Q: Let's begin with the two sequences. The target is a PilZ domain-containing protein from an unclassified member of the Elusimicrobiota, and the binder is a 65-residue minibinder.
Target sequence: MSERLYDSYERKYKRASTAILLDMAPVDSLTRKSRGCIVDLSLGGMAVESETDYKMDREILLSINLPIRITGKIVRKEWNTQENLYNYGIEYTKISFFDKLRLKKYVKTLIKLLTGARS
Starting binder sequence: MTEEERLFLEILGATKDFVDDLLDEKGMTYDNVDYSKFTPLERRFIERMKVRGAKAEEIYRKYSQ

Folding the sequences together gives this model.
Amino acid sequence: MSERLYDSYERKYKRASTAILLDMAPVDSLTRKSRGCIVDLSLGGMAVESETDYKMDREILLSINLPIRITGKIVRKEWNTQENLYNYGIEYTKISFFDKLRLKKYVKTLIKLLTGARS
Amino acid sequence: MTEEERLFLEILGATKDFVDDLLDEKGMTYDNVDYSKFTPLERRFIERMKVRGAKAEEIYRKYSQ
């Protein structure tokens, strides 16, 4: 049970802000759809800004605007008083093999093009 | 165009379309945004698209003929 799997806090340049549109819905309540903004994306989890109040430990269906579907669990929840948004840390629990391959390419692309670092 | 550049533009494309539609709906442009007309999340997308749009323009400009 790791709560600090992504390295966004230590790598000053790989974490360039992103604005990836995210559709969110609890897996047990599809009528509670909402939008979120992915601010940090990795192979094991993401950080998301959202206006919607989700409970800790809730499983969410995450749909990135390209057809990647991920089920993830909210493992960190904070309210950002400056921006009036929730900040969620989400750990992935289900992702298909092919969606994981696509996700890997997208994470590599975001790091390469937004941070200036070459890998 | 490299594969990485193409993927970057795909990742941003739907978000850009979303922000463009928000601004058009309110009769605004990136230069005259009245942020009081948008939710906090919408403002976040608008702000971040301004920053990320510069990278997209750089890619397009590189391949403009």
């Amino acid at each position: 049970m790791s709560e600090r799997l992504y390295d966004s806090y230590e790598r000053k340049y790989k974490r360039a802000s992103t604005a990836i549109l995210l559709d969110m819905a609890p897996v047990d309540s599809l009528t509670r759809k909402s939008r979120g903004c992915i601010v940090d994306l990795s192979l094991g989890g993401m950080a998301v800004e959202s206006e919607t109040d989700y409970k800790m430990d809730r499983e969410i269906l995450l749909s990135i605007n390209l057809p990647i579907r991920i089920t993830g669990k909210i493992v960190r929840k904070e309210w950002n008083t400056q921006e009036n948004l929730y900040n969620y840390g989400i750990e992935y629990t289900k992702i298909s093999f092919f969606d994981k391959l696509r996700l890997k390419k997208y994470v590599k692309t975001l790091i390469k093009l937004l941070t200036g670092a070459r890998s | 165009m490299t594969e990485e550049e193409r993927l970057f533009l795909e990742i941003l494309g739907a978000t850009k379309d979303f922000v463009d539609d928000l601004l058009d709906e309110k009769g605004m442009t990136y230069d005259n945004v009245d942020y009081s007309k948008f939710t906090p999340l919408e403002r976040r997308f608008i702000e971040r698209m301004k920053v990320r749009g510069a990278k997209a323009e750089e890619i397009y400009r590189k391949y403009s003929q």
What part of the target does the binder cover?

A: PilZ domains are best known as bacterial sensors of the messenger cyclic di-GMP. Two binder helices cover the site. Helix 1 lies along the target's C-terminal helix, with binder L7 on Y106, binder F8 on L113 and L114, and binder I11 reaching I20, L66, Y106 and L110. Binder E4 forms a salt bridge with target K112. Helix 2 crosses the target's strands: binder L41 meets R35, G36, E49, E51 and L85, binder F45 sits on L21, G36 and C37, and binder R44 pairs with E49 and E83. Further along, binder R52 reaches S17, T18 and L114. A structure prediction model supplies both the structures and the binding outcomes discussed here; none of it is measured.

Q: The starting design is the first reference, then. Binder L41 is in helix 2, over the strands. True or false: L41K would cost the binder some of its binding to the target.

A: True, and the predicted loss is large. In the reference, L41 touches target R35, G36, E49, E51 and L85, and its backbone hydrogen-bonds to E51. With K41 the model no longer settles on a trustworthy placement, so no new contacts can be read. A likely reason is that lysine brings a charge to a spot where leucine offers a nonpolar surface. The reference stays as it is.

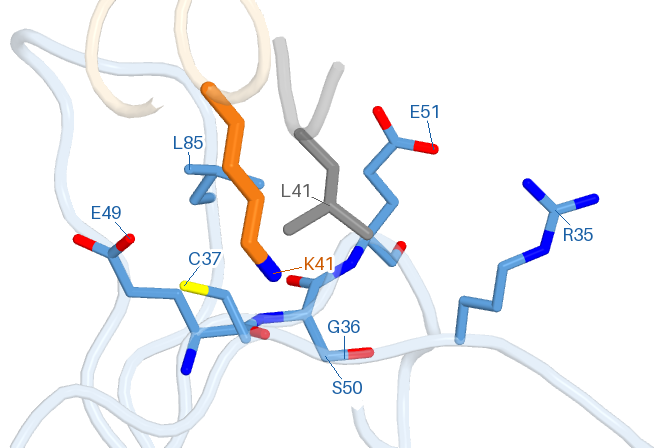
Close-up of L41K laid onto the earlier design's pose, with the old side chain gray, the new one orange and target residues blue, among them R35, G36, E49, E51 and L85. These views use one predicted model apiece and draw its polar contacts as dashes; the text follows the consensus of the predictions, so the two can differ.

Q: Binder A14 is in helix 1, near target L21 and N65. Should A14L be avoided?

A: Not necessarily; it's predicted to be neutral. A14 makes only slight contact with L21 and N65, while L14 rests properly against N65. Elsewhere, the salt bridge between binder R48 and target E49 disappears. Leucine's extra bulk finds mainly a polar asparagine, which perhaps offers little to gain. The reference doesn't change.

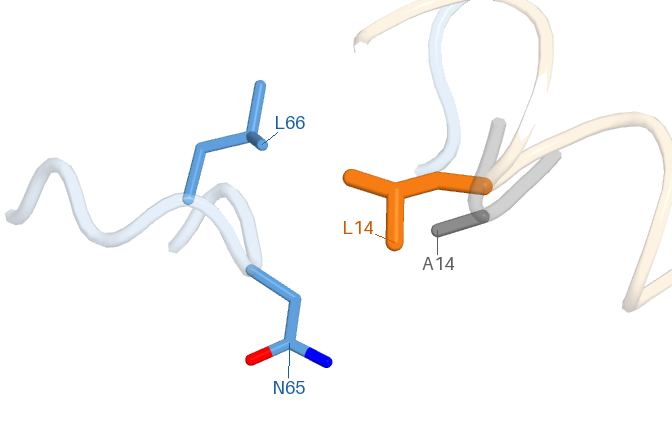
Close-up of A14L beside target residues N65 and L66.

Q: Binder R52 is in helix 2, where its side chain hydrogen-bonds to the backbone of target S17 and lies against S17, T18 and L114. Would R52F be considered an affinity-maturing change?

A: Yes, it matures predicted affinity, and by a large margin. F52 gives up the hydrogen bond but covers S17, T18, A19 and L114. An aromatic, nonpolar side chain probably suits A19 and L114 better than a charged one does. Nearby, binder R48 gains hydrogen bonds to S17 and to the backbone of V39, although binder R44 loses its salt bridge with E83. The mutant with F52 becomes the reference.

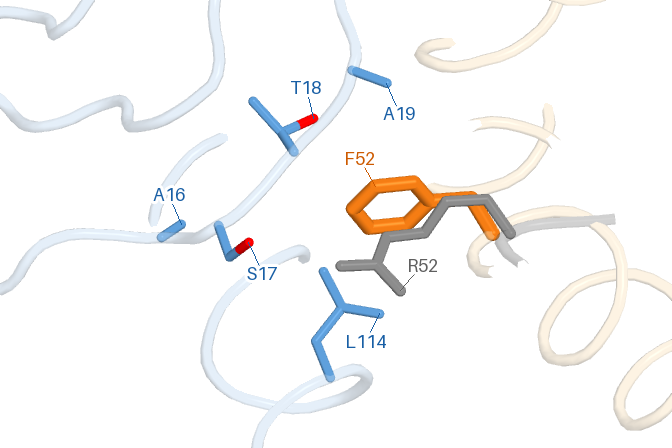
Close-up of R52F against target residues A16, S17, T18, A19 and L114.

Q: Binder E10 is in helix 1 and has a light contact with target L66. Is the E10Q mutant worse at binding the target than the reference?

A: No, the two are predicted to be equivalent. Q10 grazes L66 and Y106, so the contact is about as slight as before. The mutation removes a negative charge but keeps a polar side chain of similar size, which may be why so little changes. The reference with F52 stays.

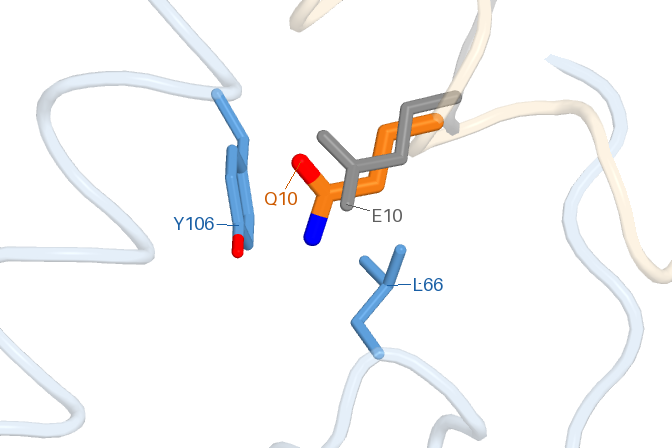
Close-up of E10Q near target residues L66 and Y106.

Q: Binder I59 is towards the end of helix 2, just within reach of target L113. Would the binder bind better or worse after I59V?

A: Worse, according to the prediction. V59 has no lasting contact with the target, but the contact it replaces is slight, so that alone hardly accounts for the drop. There are small shifts elsewhere: binder I11 loses L110, binder F52 loses A19 and binder E4 no longer rests on K112, while E4's backbone gains a hydrogen bond to T109. The contacts don't settle the cause, and I59 stays in the reference.

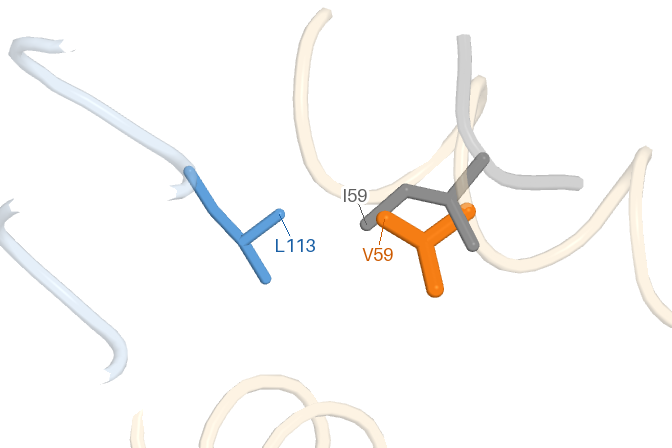
Close-up of I59V near target residue L113.

Q: Binder R48 is in helix 2. In the reference its side chain hydrogen-bonds to target S17 and to the backbone of T18 and V39, and it also lies against A19 and V39. What does R48F do to the binder's affinity for the target?

A: It lowers it, by a large predicted margin. F48 still touches T18 and A19 and adds L114, but every one of those hydrogen bonds is gone. The likely lesson is that this spot needs a polar side chain, and that nonpolar contact doesn't make up for losing one. R48 remains in the reference.

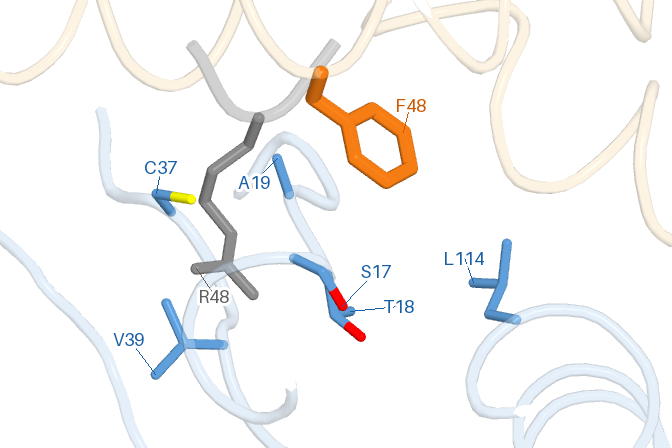
Close-up of R48F among target residues S17, T18, A19, C37, V39 and L114.

Q: The next mutant has two mutations in helix 2, R43E/R48A. Binder R43 forms a salt bridge with target E83 and hydrogen-bonds to its backbone. True or false: the pair would cost the binder some of its binding to the target.

A: True, binding is predicted to be lost. E43 has no lasting contact with the target, as expected when a negative side chain faces the negative E83. A48 keeps none of arginine's hydrogen bonds and only rests against A16. Both mutations remove polar contacts, and nothing here separates their effects. The reference keeps both arginines.

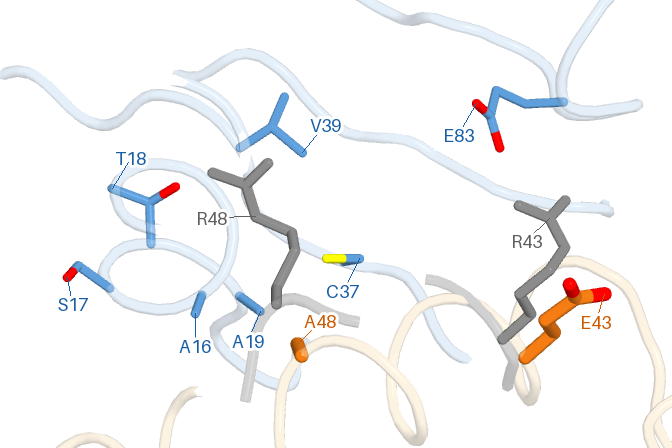
Close-up of R43E and R48A with target residues S17, T18, A19, V39 and E83.

Q: Back to binder I59, near target L113. Should I59R be avoided?

A: Yes, a large drop in binding is predicted. Oddly, R59 makes fuller contact with L113 than isoleucine does. Binder F8 loses L114 and binder F52 loses A19, which may reflect a poorer fit around a charged side chain, but the contacts don't prove it. The reference is unchanged.

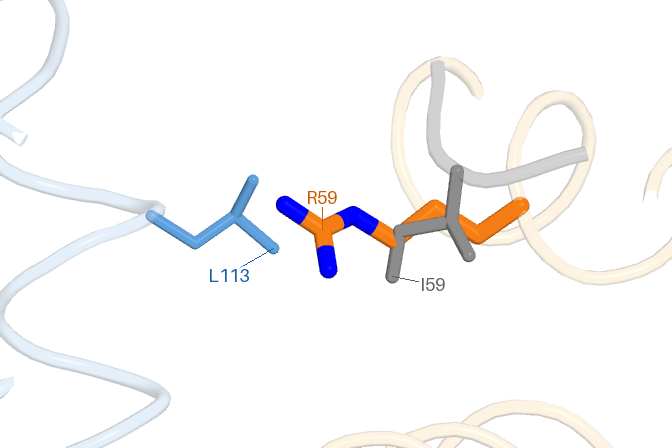
Close-up of I59R near target residue L113, with the old binder laid onto the new pose.

Q: Binder A14 again, in helix 1, where it grazes target L21. Would A14P be considered an affinity-maturing change?

A: Yes, it is predicted to mature affinity, by a clear but not large step. P14 itself makes only a faint contact, now with N65, and the one other change is that binder R44 gains contact with E83. The contacts don't explain the gain. It is also a surprise, since proline usually disfavors the middle of a helix. The reference now carries P14 as well as F52.

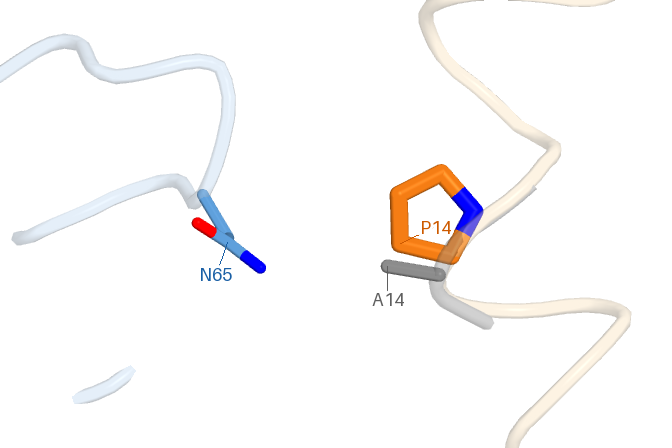
Close-up of A14P near target residue N65.

Q: Here is another pair in helix 2, F45Y/F52D. Binder F45 covers target L21, G36 and C37, and binder F52 covers S17, T18, A19 and L114. Is this mutant worse at binding the target than the reference?

A: Yes, it is predicted to be far worse. Y45 keeps L21 and C37, and its side chain hydrogen-bonds to the backbone of G36. D52 hydrogen-bonds to T18 and to the backbone of A19, but of the old packing it keeps only L114. A small charged side chain in place of a large aromatic one is a plausible cause, though the pair can't show how much each mutation contributes. The reference stays.

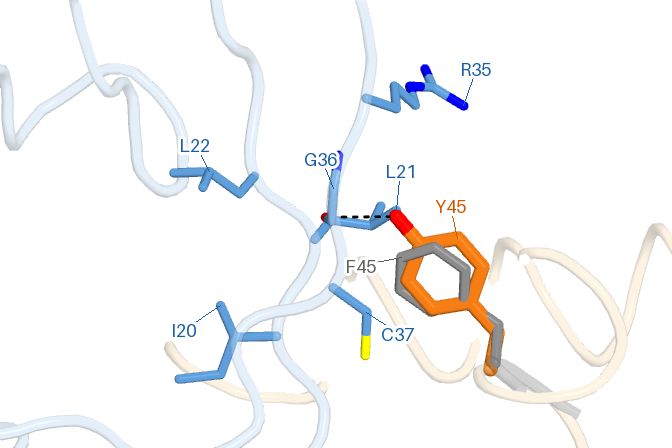
Close-up of F45Y with target residues L21, R35, G36 and C37.

Q: Next is E10L/L41Y, one mutation in each helix. In the current reference, binder E10 hydrogen-bonds to target Y106, and binder L41 lies on R35, G36, E51 and L85. Would the binder bind better or worse after the change?

A: Worse, and the predicted loss is large. L10 gives up Y106 and only grazes L66. Y41 holds on to R35, G36 and E51 and gains a side-chain hydrogen bond to the backbone of G36, but it loses L85. Swapping leucine for a bulkier, more polar tyrosine may hurt, as may losing the polar contact with Y106; the pair doesn't say which matters more. Neither mutation is kept.

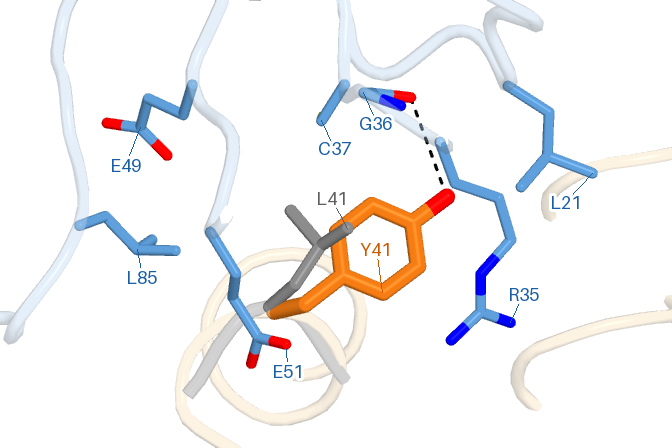
Close-up of L41Y with target residues R35, G36, E51 and L85.

Q: Binder E58 is in helix 2 and has no lasting contact with the target. What does E58W do to the binder's affinity for the target?

A: It lowers it, according to the prediction. W58 finds no lasting contact either, and the only recorded difference is that binder I11 loses L66. That is too little to explain the result. The reference keeps E58.

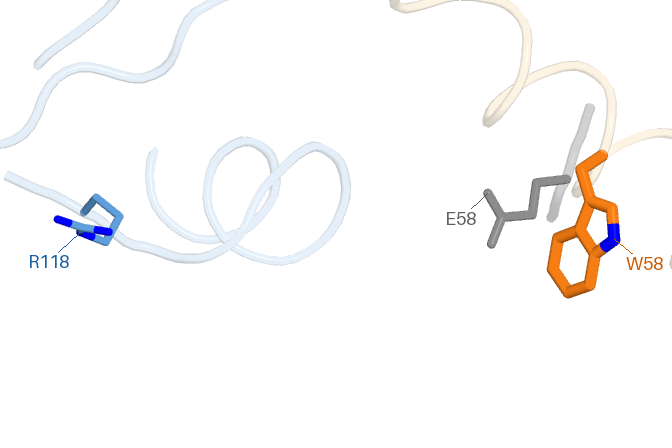
Close-up of E58W with target residue R118.

Q: The pair E4Y/I11S is in helix 1. Binder E4 has its salt bridge with target K112, and binder I11 sits among I20, L66, Y106 and L110. True or false: this mutant would cost the binder some of its binding to the target.

A: True, with a large predicted loss. Y4 lies against T109 and K112 but has no charge to pair with the lysine. S11 keeps only Y106, through a hydrogen bond and some packing, and leaves I20, L66 and L110 uncovered. Serine is probably too small and polar for that nonpolar pocket, though the loss of the salt bridge could contribute as well. The reference stands.

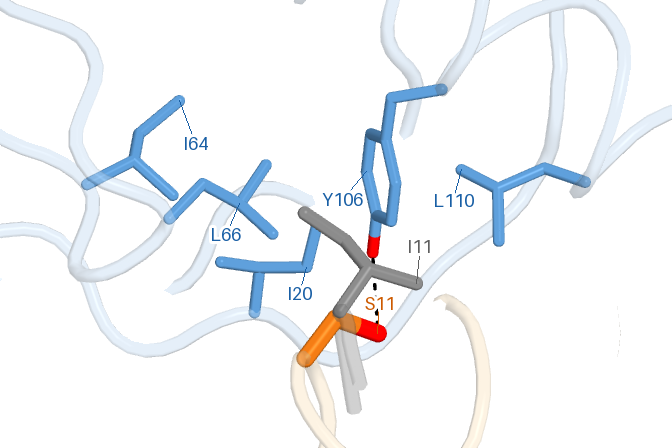
Close-up of I11S with target residues I20, I64, L66, Y106 and L110.

Q: Binder P40 is at the start of helix 2, against target N84 and L85. Should P40Q be avoided?

A: Not necessarily; it's predicted to be neutral. Q40 still covers N84 and L85, and its backbone adds a hydrogen bond to E51. Against that, binder T15 loses its hydrogen bond to the backbone of A19. The preserved contacts fit the flat result, and the reference keeps P40.

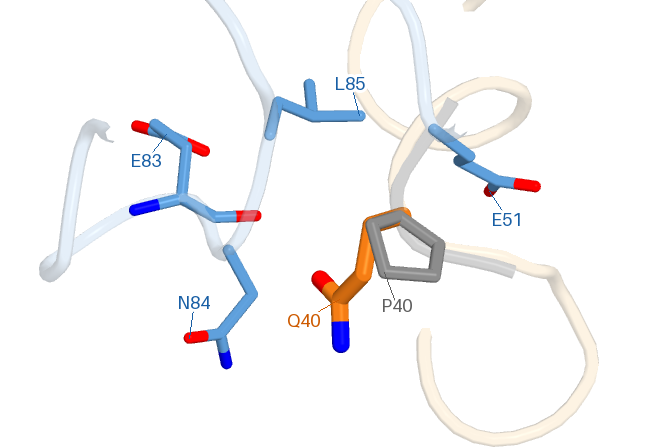
Close-up of P40Q with target residues E51, E83, N84 and L85.

Q: Binder F52 rests on target S17, T18, A19 and L114. Would F52M be considered an affinity-maturing change?

A: No, it is predicted to erode affinity. M52 still reaches T18, A19 and L114 but loses S17. Methionine is nonpolar too, so what is missing is probably the broad aromatic ring. F52 stays in the reference.

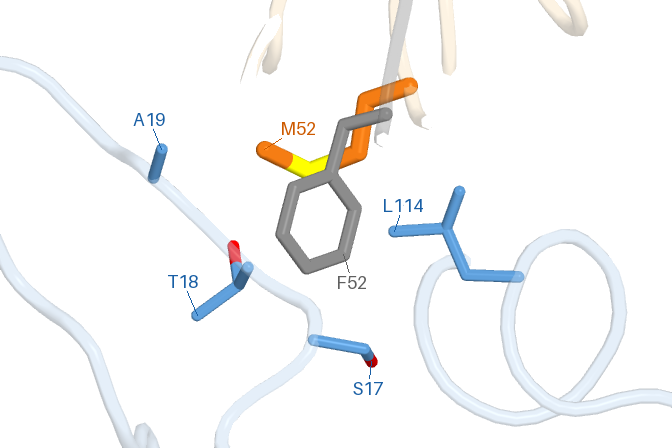
Close-up of F52M with target residues S17, T18, A19 and L114.

Q: Now binder I11 on its own, in its pocket on the target. Is the I11N mutant worse at binding the target than the reference?

A: Yes, it is predicted to be far worse. N11 keeps L66 and Y106 but loses I20 and L110. Binder E10 also loses its contacts with Y106, and binder F8 loses L114. A polar side chain probably suits this nonpolar pocket poorly. Here the position is tested alone, so the loss belongs to this one mutation. I11 stays.

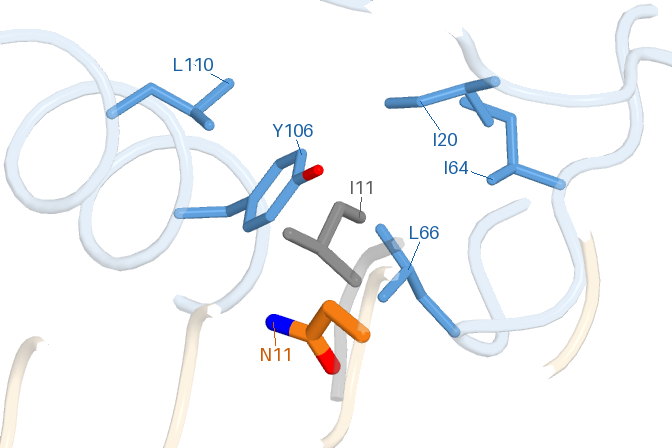
Close-up of I11N with target residues I20, I64, L66, Y106 and L110.

Q: The pair F8Y/F45L changes one aromatic residue in each helix. Binder F8 lies on target L110, L113 and L114, and binder F45 on L21, G36 and C37. Would the binder bind better or worse after it?

A: Better, by a clear predicted margin. Y8 keeps L110 and L113 but loses L114, and L45 keeps only C37. Binder L41 gains C37 while losing L85. On balance the contacts thin out, so they don't explain the gain, and neither mutation can be given the credit alone. Both go into the reference, joining P14 and F52.

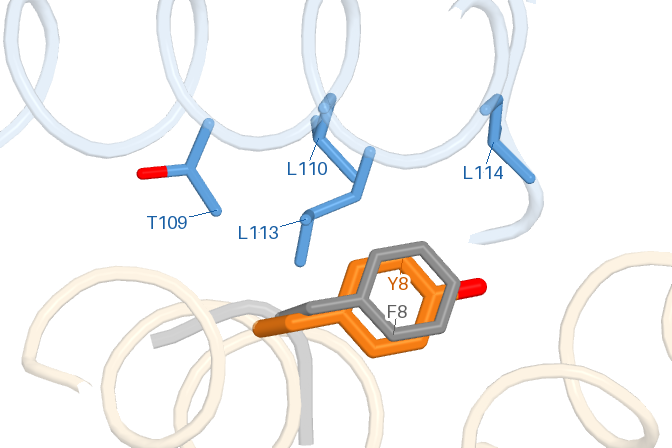
Close-up of F8Y with target residues T109, L110, L113 and L114.

Q: Binder R44 is in helix 2, with a salt bridge to target E49 and contact with E83 and L85. What does R44H do to the binder's affinity for the target?

A: Nothing meaningful; affinity is predicted to hold steady. H44 loses the salt bridge but hydrogen-bonds to E83 and touches C37, V39, E49 and L85. The new contacts probably offset the lost one. The reference keeps R44.

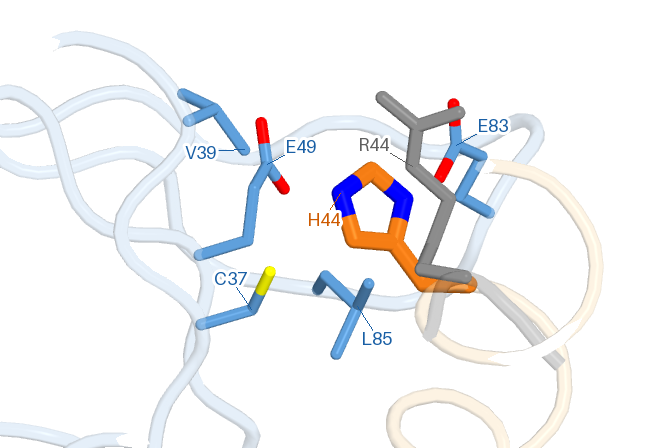
Close-up of R44H with target residues C37, V39, E49, E83 and L85.

Q: So which design ends up as the overall best?

A: The reference carrying F8Y, A14P, F45L and R52F, which is predicted to bind far better than the starting design.
Final binder sequence: MTEEERLYLEILGPTKDFVDDLLDEKGMTYDNVDYSKFTPLERRLIERMKVFGAKAEEIYRKYSQ

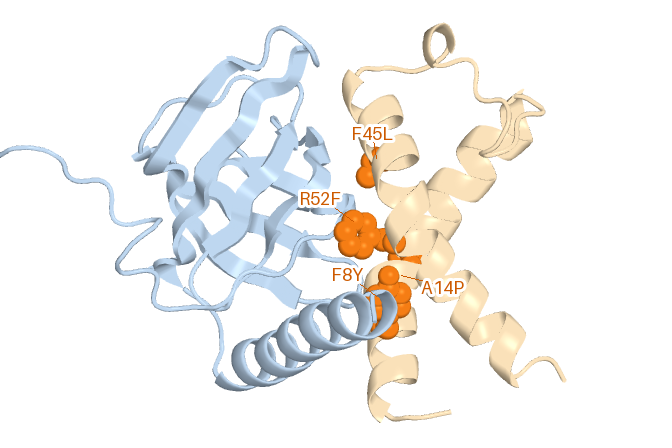
The whole final complex, with the target pale blue, the binder pale orange and the side chains that differ from the start shown as orange spheres.

Q: What does this target want from a binder?

A: The predictions favor a nonpolar helix 1 face with a polar edge. Position 11 needs a large nonpolar side chain for the pocket formed by target I20, L66, Y106 and L110; asparagine alone is very costly there, and serine fails alongside E4Y. E4 suits target K112 by charge, though it is never tested alone. At position 10, glutamate and glutamine do equally well, while leucine appears only in a failing pair.

In helix 2, position 52 favors phenylalanine over target S17, T18, A19 and L114, ahead of methionine and arginine. Position 41 favors leucine: lysine is very costly, and tyrosine fails together with E10L. Position 48 wants arginine's hydrogen bonds to the target's S17, T18 and V39, since phenylalanine is very costly and alanine loses alongside R43E. Near target E83 and E49, positive or hydrogen-bonding side chains look sensible, and arginine and histidine are equivalent at position 44.

The things to avoid are polar or charged replacements at 11 and 41, loss of the polar side chain at 48, and changes to I59, where even valine costs binding. Some lessons stay open: P14 helps for reasons the contacts don't show, and Y8 and L45 are only known to help as a pair.